# Reading side-chain swaps in a minibinder for MraZ

The target is the transcriptional regulator MraZ from Chloroflexota, possibly a single domain of it: MWGIVGGNAAMLGGQYECRLDQKGRIAVPAKLRKEFDAGLVLTRGVDKCLVLYSPTEWQKVAEKHSYSPFSPSKERMLNRLMFANSYELGLDGQGRIQIPPPLREHAQITDAVVIIGQNTYAEVWSKEQWDNQKLLIDEQAWQLAEGIEKR

The starting design is a helical minibinder of 69 residues: SMTEEEKLALFDELAEIVIAKARERKDTDVASHRLIMGFAAGYLWPGDEDEQRRQADRFARRLLEDLAR

The two are predicted to dock like this:
Amino acid sequence: MWGIVGGNAAMLGGQYECRLDQKGRIAVPAKLRKEFDAGLVLTRGVDKCLVLYSPTEWQKVAEKHSYSPFSPSKERMLNRLMFANSYELGLDGQGRIQIPPPLREHAQITDAVVIIGQNTYAEVWSKEQWDNQKLLIDEQAWQLAEGIEKR
Amino acid sequence: SMTEEEKLALFDELAEIVIAKARERKDTDVASHRLIMGFAAGYLWPGDEDEQRRQADRFARRLLEDLAR
């Protein structure tokens, strides 16, 4: 029954390595490029990473925080923060995007990059920060196991 | 110039706005709201990524609890 319609809700998965070139560009993995043919949005992440959205997925995020110029000041602040941290980008003829300098600074991207598919979005990490994130995940798992034991 | 108490108060005010809208819409996509609150944490605790993550995670837990009720 289901699966007969070639349903192509993009499910972004996998880990892909690439490098930042001298013009500040990374190649989007070929397996992911179809989702970004119409463009993409790159934002800073909560962690030392970037978040990569298709235009469709970004619109779902953005519409949750659509405020007017006449909204209260705190709502306007949230709106400014969201859009000031987000960049609409397009793939060049070789499937690359140029990462804005503020985002490179945030994620500490200077050379080796790892792109991680996350179902409806992707994350962009420096290789070093990705390795650190794996260490933090291991530490958090240990702390959780220890907390359960102390209950 | 902002004290830590003032930063926390502002963060929590912004968090309440996001939580109230998520509650109104019954929006279970906590990750997108956590991302938005991460931008606020980045503004309030620039350069302190551990504090930013802690506050975004605290927000996410609060939102999950609110939506479960």

The site on the target has a helical side, where nonpolar M77, L78, L81 and M82 lie near K64, H65 and K74. The binder's first helix runs along this side. Its second helix reaches across to the target's strands at R44 and Y53, and its third meets the target loop carrying V46, D47 and K48.

All structures and binding effects described here are inferred by computation, and none has been observed in an experiment. Each step makes one or two swaps in the best design so far, called the current lead, and is judged against it.

## L10E

In the binder's first helix, L10 rests against target K74 and M77. What happens when glutamate replaces it?

Computed binding stays about level, so the starting design remains the current lead. E10 forms a salt bridge with target K74 but gives up M77, and elsewhere binder R53 loses its salt bridge to target D47. The new charge pair may simply offset what is lost.

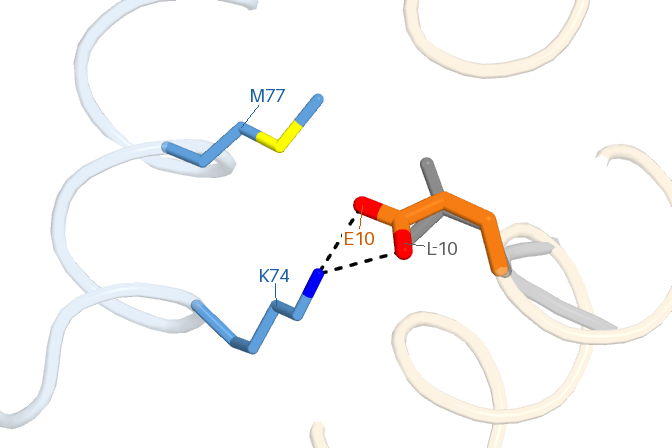
L10E is shown beside target K74 and M77, with the old side chain in gray, the new one in orange and the target's residues in blue. Throughout, dashed lines are the polar contacts of just the one model drawn; the text goes by what most predictions agree on, which may be fewer bonds.

## A40W

Binder A40, in the second helix, only grazes target L81. How does tryptophan fare here?

The swap is predicted to destabilize the complex severely and is dropped. W40 does reach target M77, L78 and L81, but binder L14 loses M77 and binder S32 loses its hydrogen bond to target K64. The large ring probably crowds its neighbors out of place, showing how added contact can cost more than it earns.

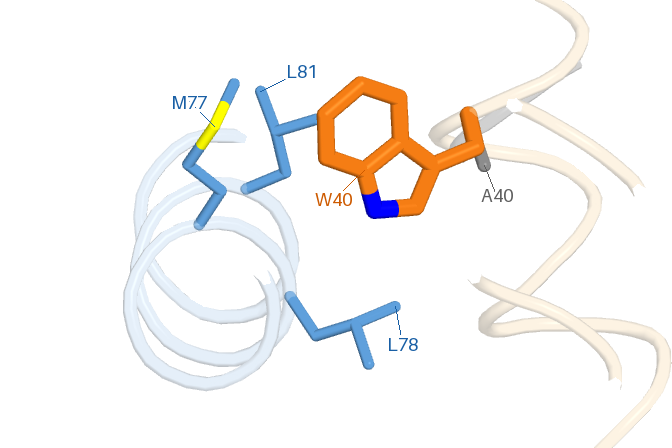
A40W is shown with target M77, L78 and L81.

## Q52K and A56S

In the binder's third helix, Q52 hydrogen-bonds to target R44, and A56 sits against target V46. What do lysine and serine do in their places?

The predicted effect is negative, and neither is kept. K52 puts a positive charge beside the target's positive R44, while the more polar S56 hardly meets V46. Charge repulsion and weaker nonpolar packing are both plausible causes, and this step cannot separate them.

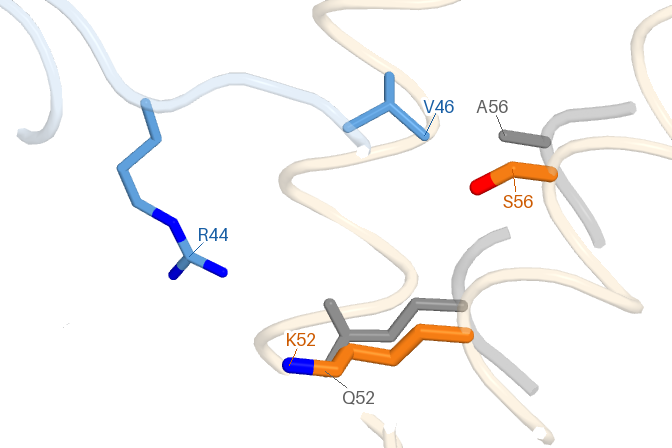
Q52K and A56S appear with target R44 and V46.

## L35I and A56L

Binder L35, in the second helix, leans on target Y53, and binder A56 on target V46. Where do isoleucine at 35 and leucine at 56 take the design?

Computed binding goes down, leaving the current lead in place. I35 touches target V61 instead of Y53, and L56 finds no partner beyond V46. Binder V18 also loses target L78. Isoleucine branches closer to the backbone than leucine and may fit differently, though the extra bulk at 56 could also be responsible.

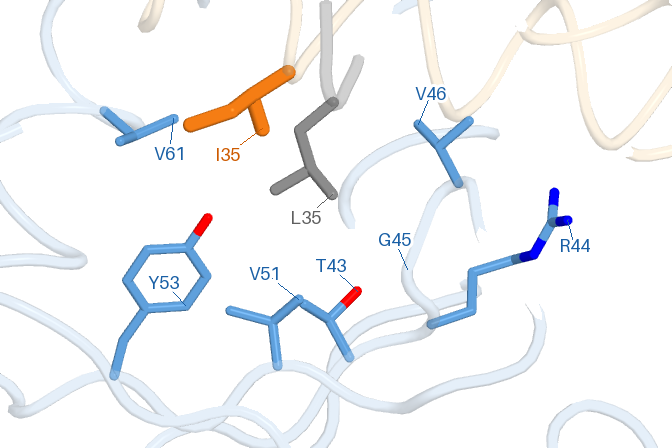
L35I is drawn among target T43, R44, G45, V46, V51, Y53 and V61.

## L35F

This step changes only binder L35, the neighbor of target Y53. What does an aromatic ring do there?

It is predicted to diminish binding sharply and is discarded. F35 touches target T43, V51, Y53 and V61, yet binder S32 loses its hold on target V61 and K64, and binder V18 parts from target L78. The space seems to suit leucine's shape, with a ring fitting only at the expense of other contacts.

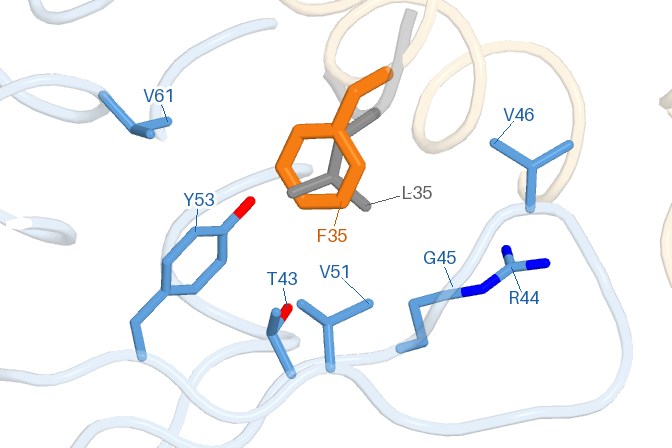
L35F is drawn among target T43, R44, G45, V46, V51, Y53 and V61.

## L35I and F39Y

Binder L35 contacts target Y53, while F39, a turn along the helix, nestles among target R44, L81, M82 and N85. What follows when isoleucine at 35 is paired with tyrosine at 39?

The pair is predicted to destabilize the complex and is set aside. Y39 keeps the ring's contacts and adds a hydrogen bond to the backbone of target R44, but I35 merely brushes target V46, Y53 and M82. Both designs with I35 lose firm contact with Y53, which makes it a suspect, although the effect of Y39 alone is unknown.

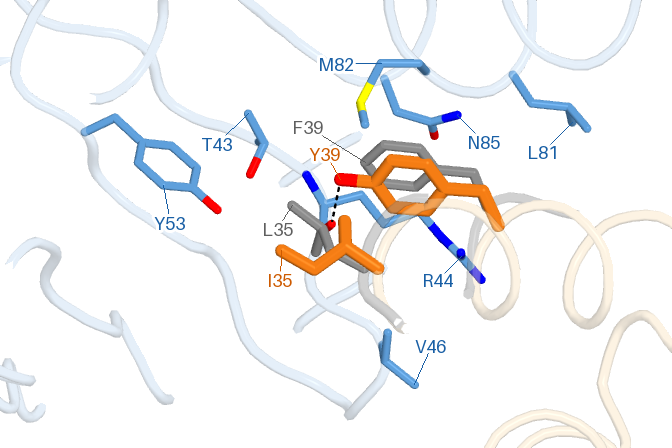
F39Y and L35I are shown with target T43, R44, V46, Y53, L81, M82 and N85.

## R25L and E49Q

Binder R25, in the first helix, lies against target K64 and hydrogen-bonds to its backbone. Binder E49, in the third, lies against target K48. What comes of replacing both charges with neutral side chains?

Together the swaps are predicted to boost binding, and this design becomes the current lead. L25 still rests on target K64, without the hydrogen bond. Q49 keeps target K48 and gains hydrogen bonds to both the backbone and side chain of target H106.

Leucine may help by removing a positive charge next to lysine. Glutamine may help because its amide can donate hydrogen bonds as well as accept them. Since they arrive together, neither can claim the gain alone.

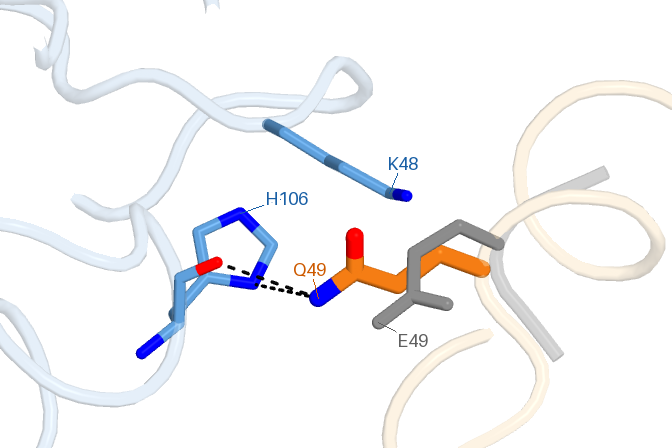
E49Q appears with target K48 and H106.

## K21R and I36L

In the current lead, binder K21 in the first helix lightly touches target K64 and Y67. Binder I36 in the second sits against target H65 and M82. How does the complex respond to a chemically similar replacement at each?

The predicted effect is strongly negative, and both swaps are dropped. The binder no longer settles into a reliable modelled position, so there are no trustworthy new contacts to explain the result. Shape at 36 may matter, given its closer packing, but R21 cannot be ruled out.

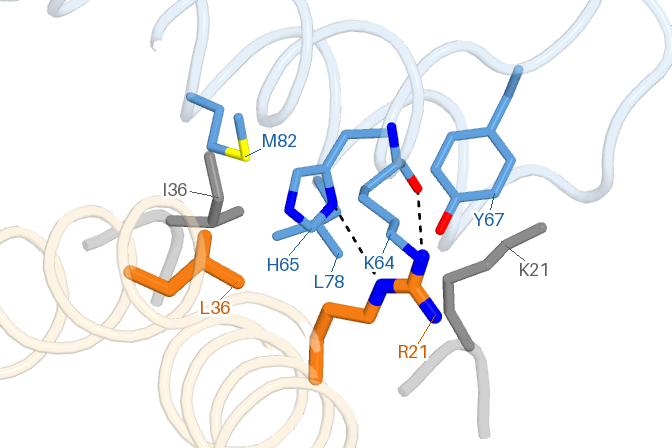
I36L and K21R are shown with target K64, H65, Y67, L78 and M82.

## D29L

Binder D29, in the loop between the first two helices, forms a salt bridge with target K64. What is the effect of leucine here?

Computed binding hardly moves, and D29 stays. L29 has no consistent partner on the target, and binder S32 also loses its hydrogen bond to K64. The salt bridge appears dispensable, perhaps because binder D27 pairs with the same lysine.

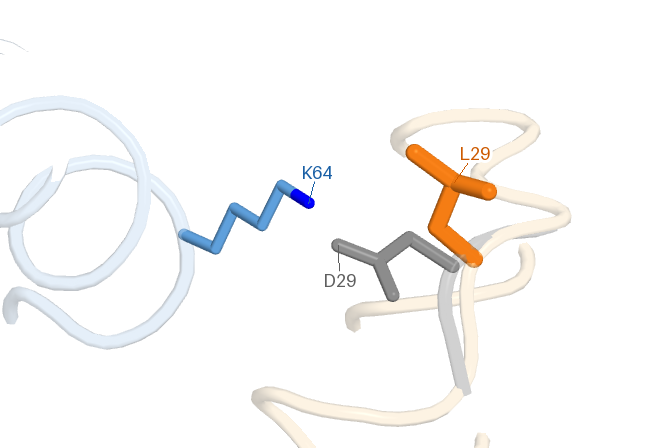
D29L is shown beside target K64.

## Y43W

Binder Y43, in the second helix, covers target M77 and L81. Does a larger aromatic ring change anything?

The predicted effect is neutral, so tyrosine is retained. W43 covers the same target residues and reaches no others. Either ring seems able to serve this nonpolar patch.

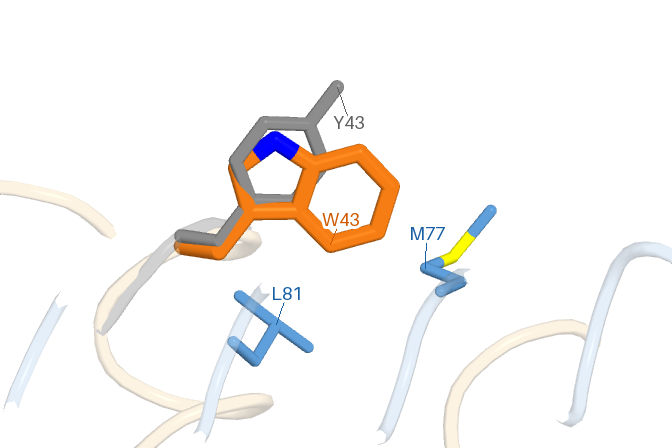
Y43W appears with target M77 and L81.

## H33T

Binder H33, early in the second helix, touches target K64 and H65 and hydrogen-bonds to the latter. How does the smaller threonine compare?

Predicted binding is essentially unchanged, and the current lead stands. T33 keeps only the packing against target H65, which suggests that histidine's other contacts add little net benefit.

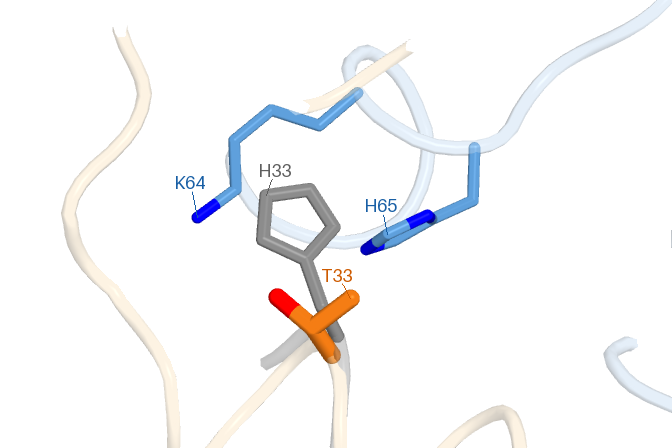
H33T is drawn with target K64 and H65.

## V18H and Q52W

Binder V18, in the first helix, fits against target H65 and L78, and binder Q52 hydrogen-bonds to target R44. What happens with histidine at 18 and tryptophan at 52?

The combination is predicted to diminish binding and is not kept. H18 retains valine's partners but brings a polar ring up to the target's nonpolar L78. W52 lies against target R44 and H106 without the hydrogen bond. Either change could account for the decline.

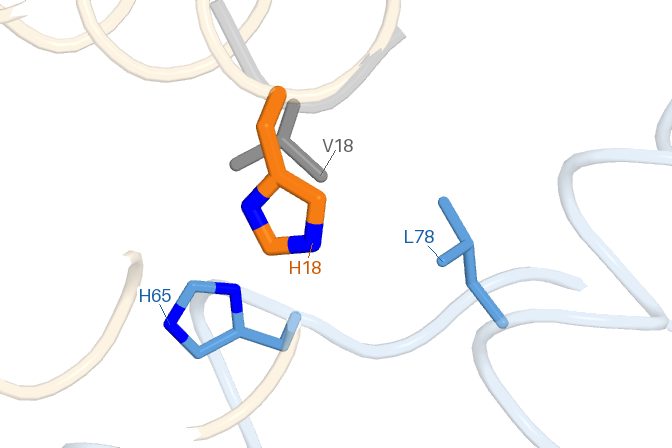
V18H is shown with target H65 and L78.

## E13Y

In the binder's first helix, E13 makes a salt bridge with target K74. What does tyrosine do in its place?

Computed binding goes down, so glutamate stays. Y13 lies against the target lysine but cannot balance its charge. With no other contacts changing, the lost salt bridge is the likely cause. Compare D29L, where the target lysine had another acidic partner to fall back on.

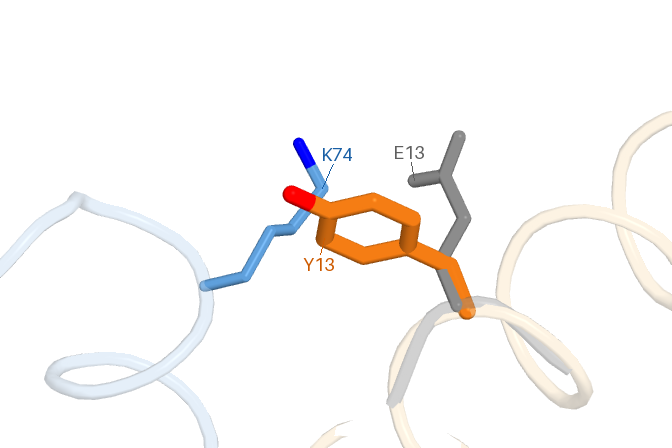
E13Y appears beside target K74.

## R53I

Binder R53, in the third helix, makes only glancing contact with target V46 and D47 in the current lead. How does isoleucine fare there?

The swap is predicted to stabilize the complex and joins L25 and Q49 in the current lead. I53 packs against both V46 and D47 of the target. Arginine's salt bridge to D47, present in the starting design, had already lapsed. A compact nonpolar side chain probably fits this loop better than a long, flexible one that is only loosely engaged.

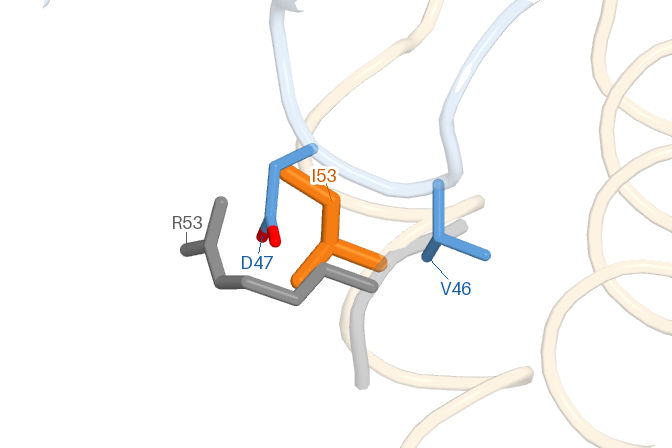
R53I is shown with target V46 and D47.

## A40L and Q52V

Binder A40 just reaches target L81, and binder Q52 holds its hydrogen bond to target R44. What results from leucine at 40 and valine at 52?

The predicted effect is negative, and the current lead is unchanged. L40 packs against target L81, but V52 loses the bond to R44 and scarcely touches target V46. Binder Q49 also trades its hydrogen bonds with target H106 for one to the backbone of V46. Crowding at 40 and lost polar contacts around 52 would each agree with earlier steps.

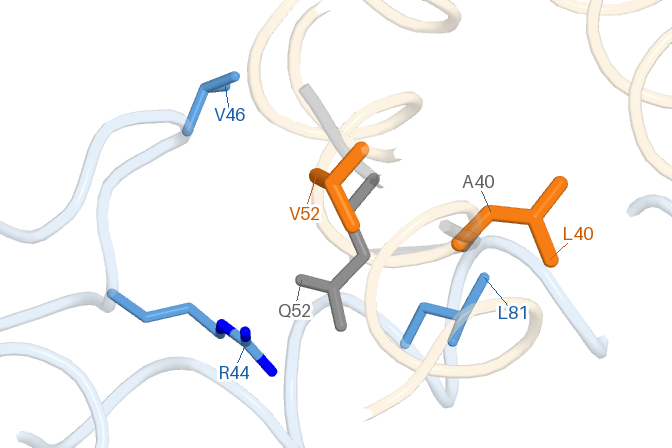
A40L and Q52V are drawn with target R44, V46 and L81.

## Y43W with I53 present

Binder Y43 still lies over target M77 and L81. How does tryptophan compare now that the design carries I53?

Computed binding again holds steady, and Y43 remains. W43 meets the same target residues as before, reinforcing the idea that the two rings do equivalent work.

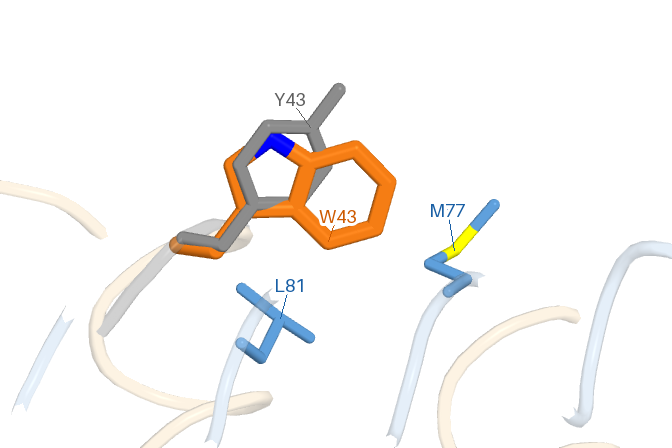
Y43W is shown beside target M77 and L81.

## L14F and R34P

Binder L14, in the first helix, sits among target K74, M77 and L78. Binder R34, in the second, touches target V46 and forms a salt bridge with D47. What do phenylalanine at 14 and proline at 34 bring?

They are predicted to destabilize the complex, and neither is adopted. F14 keeps leucine's partners, but nearby binder V18 loses target H65 and L78. P34 gives up the salt bridge and most of the contact with V46. Proline also lacks the backbone NH that helices use for hydrogen bonding, so helix strain, lost charge pairing and crowding by F14 are all possible causes.

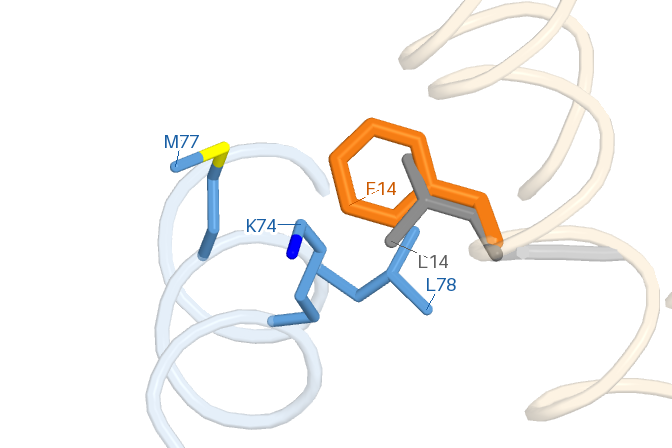
L14F appears with target K74, M77 and L78.

## The resulting design

The best design overall carries R25L, E49Q and R53I: SMTEEEKLALFDELAEIVIAKARELKDTDVASHRLIMGFAAGYLWPGDQDEQIRQADRFARRLLEDLAR

It is predicted to bind far better than the starting design, and its interface is modelled with confidence.

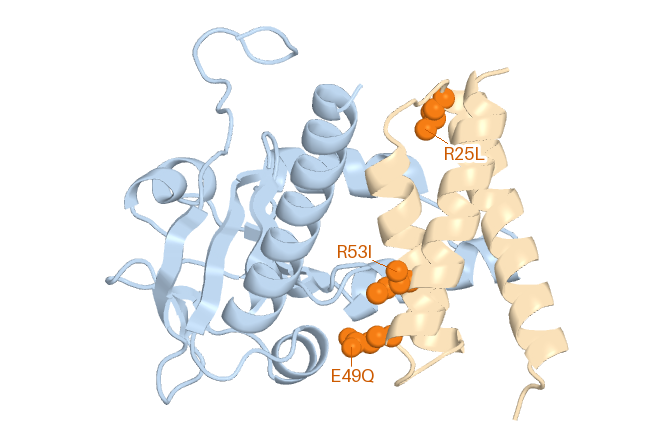
The whole final complex is shown with the target in pale blue, the binder in pale orange and the side chains that differ from the start as orange spheres.

## What MraZ wants from a binder

The predictions favor a closely fitted nonpolar core. Binder L14, I17, V18, I36 and F39 cover the target's patch around M77, L78, L81 and M82, while binder L35 meets target Y53. Binder position 40 does best as a small alanine, and 43 accepts tyrosine or tryptophan. Against the target's V46 loop, the favored arrangement is isoleucine at binder 53 with alanine at 56.

Around that core, the predictions favor an acid at binder 13 for target K74, and glutamine at 49 and 52 for target H106 and R44. Leucine at 25 suits the surroundings of target K64, though it was tested only together with Q49. Binder positions 10, 29 and 33 tolerate the swaps tried.

The clearest things to avoid are large rings at binder 35 or 40 and loss of the charge at 13. Paired swaps also caution against replacing Q52, putting proline at 34, or combining K21R with I36L. Across these predictions, a new contact is most promising when the rest of the interface stays in place.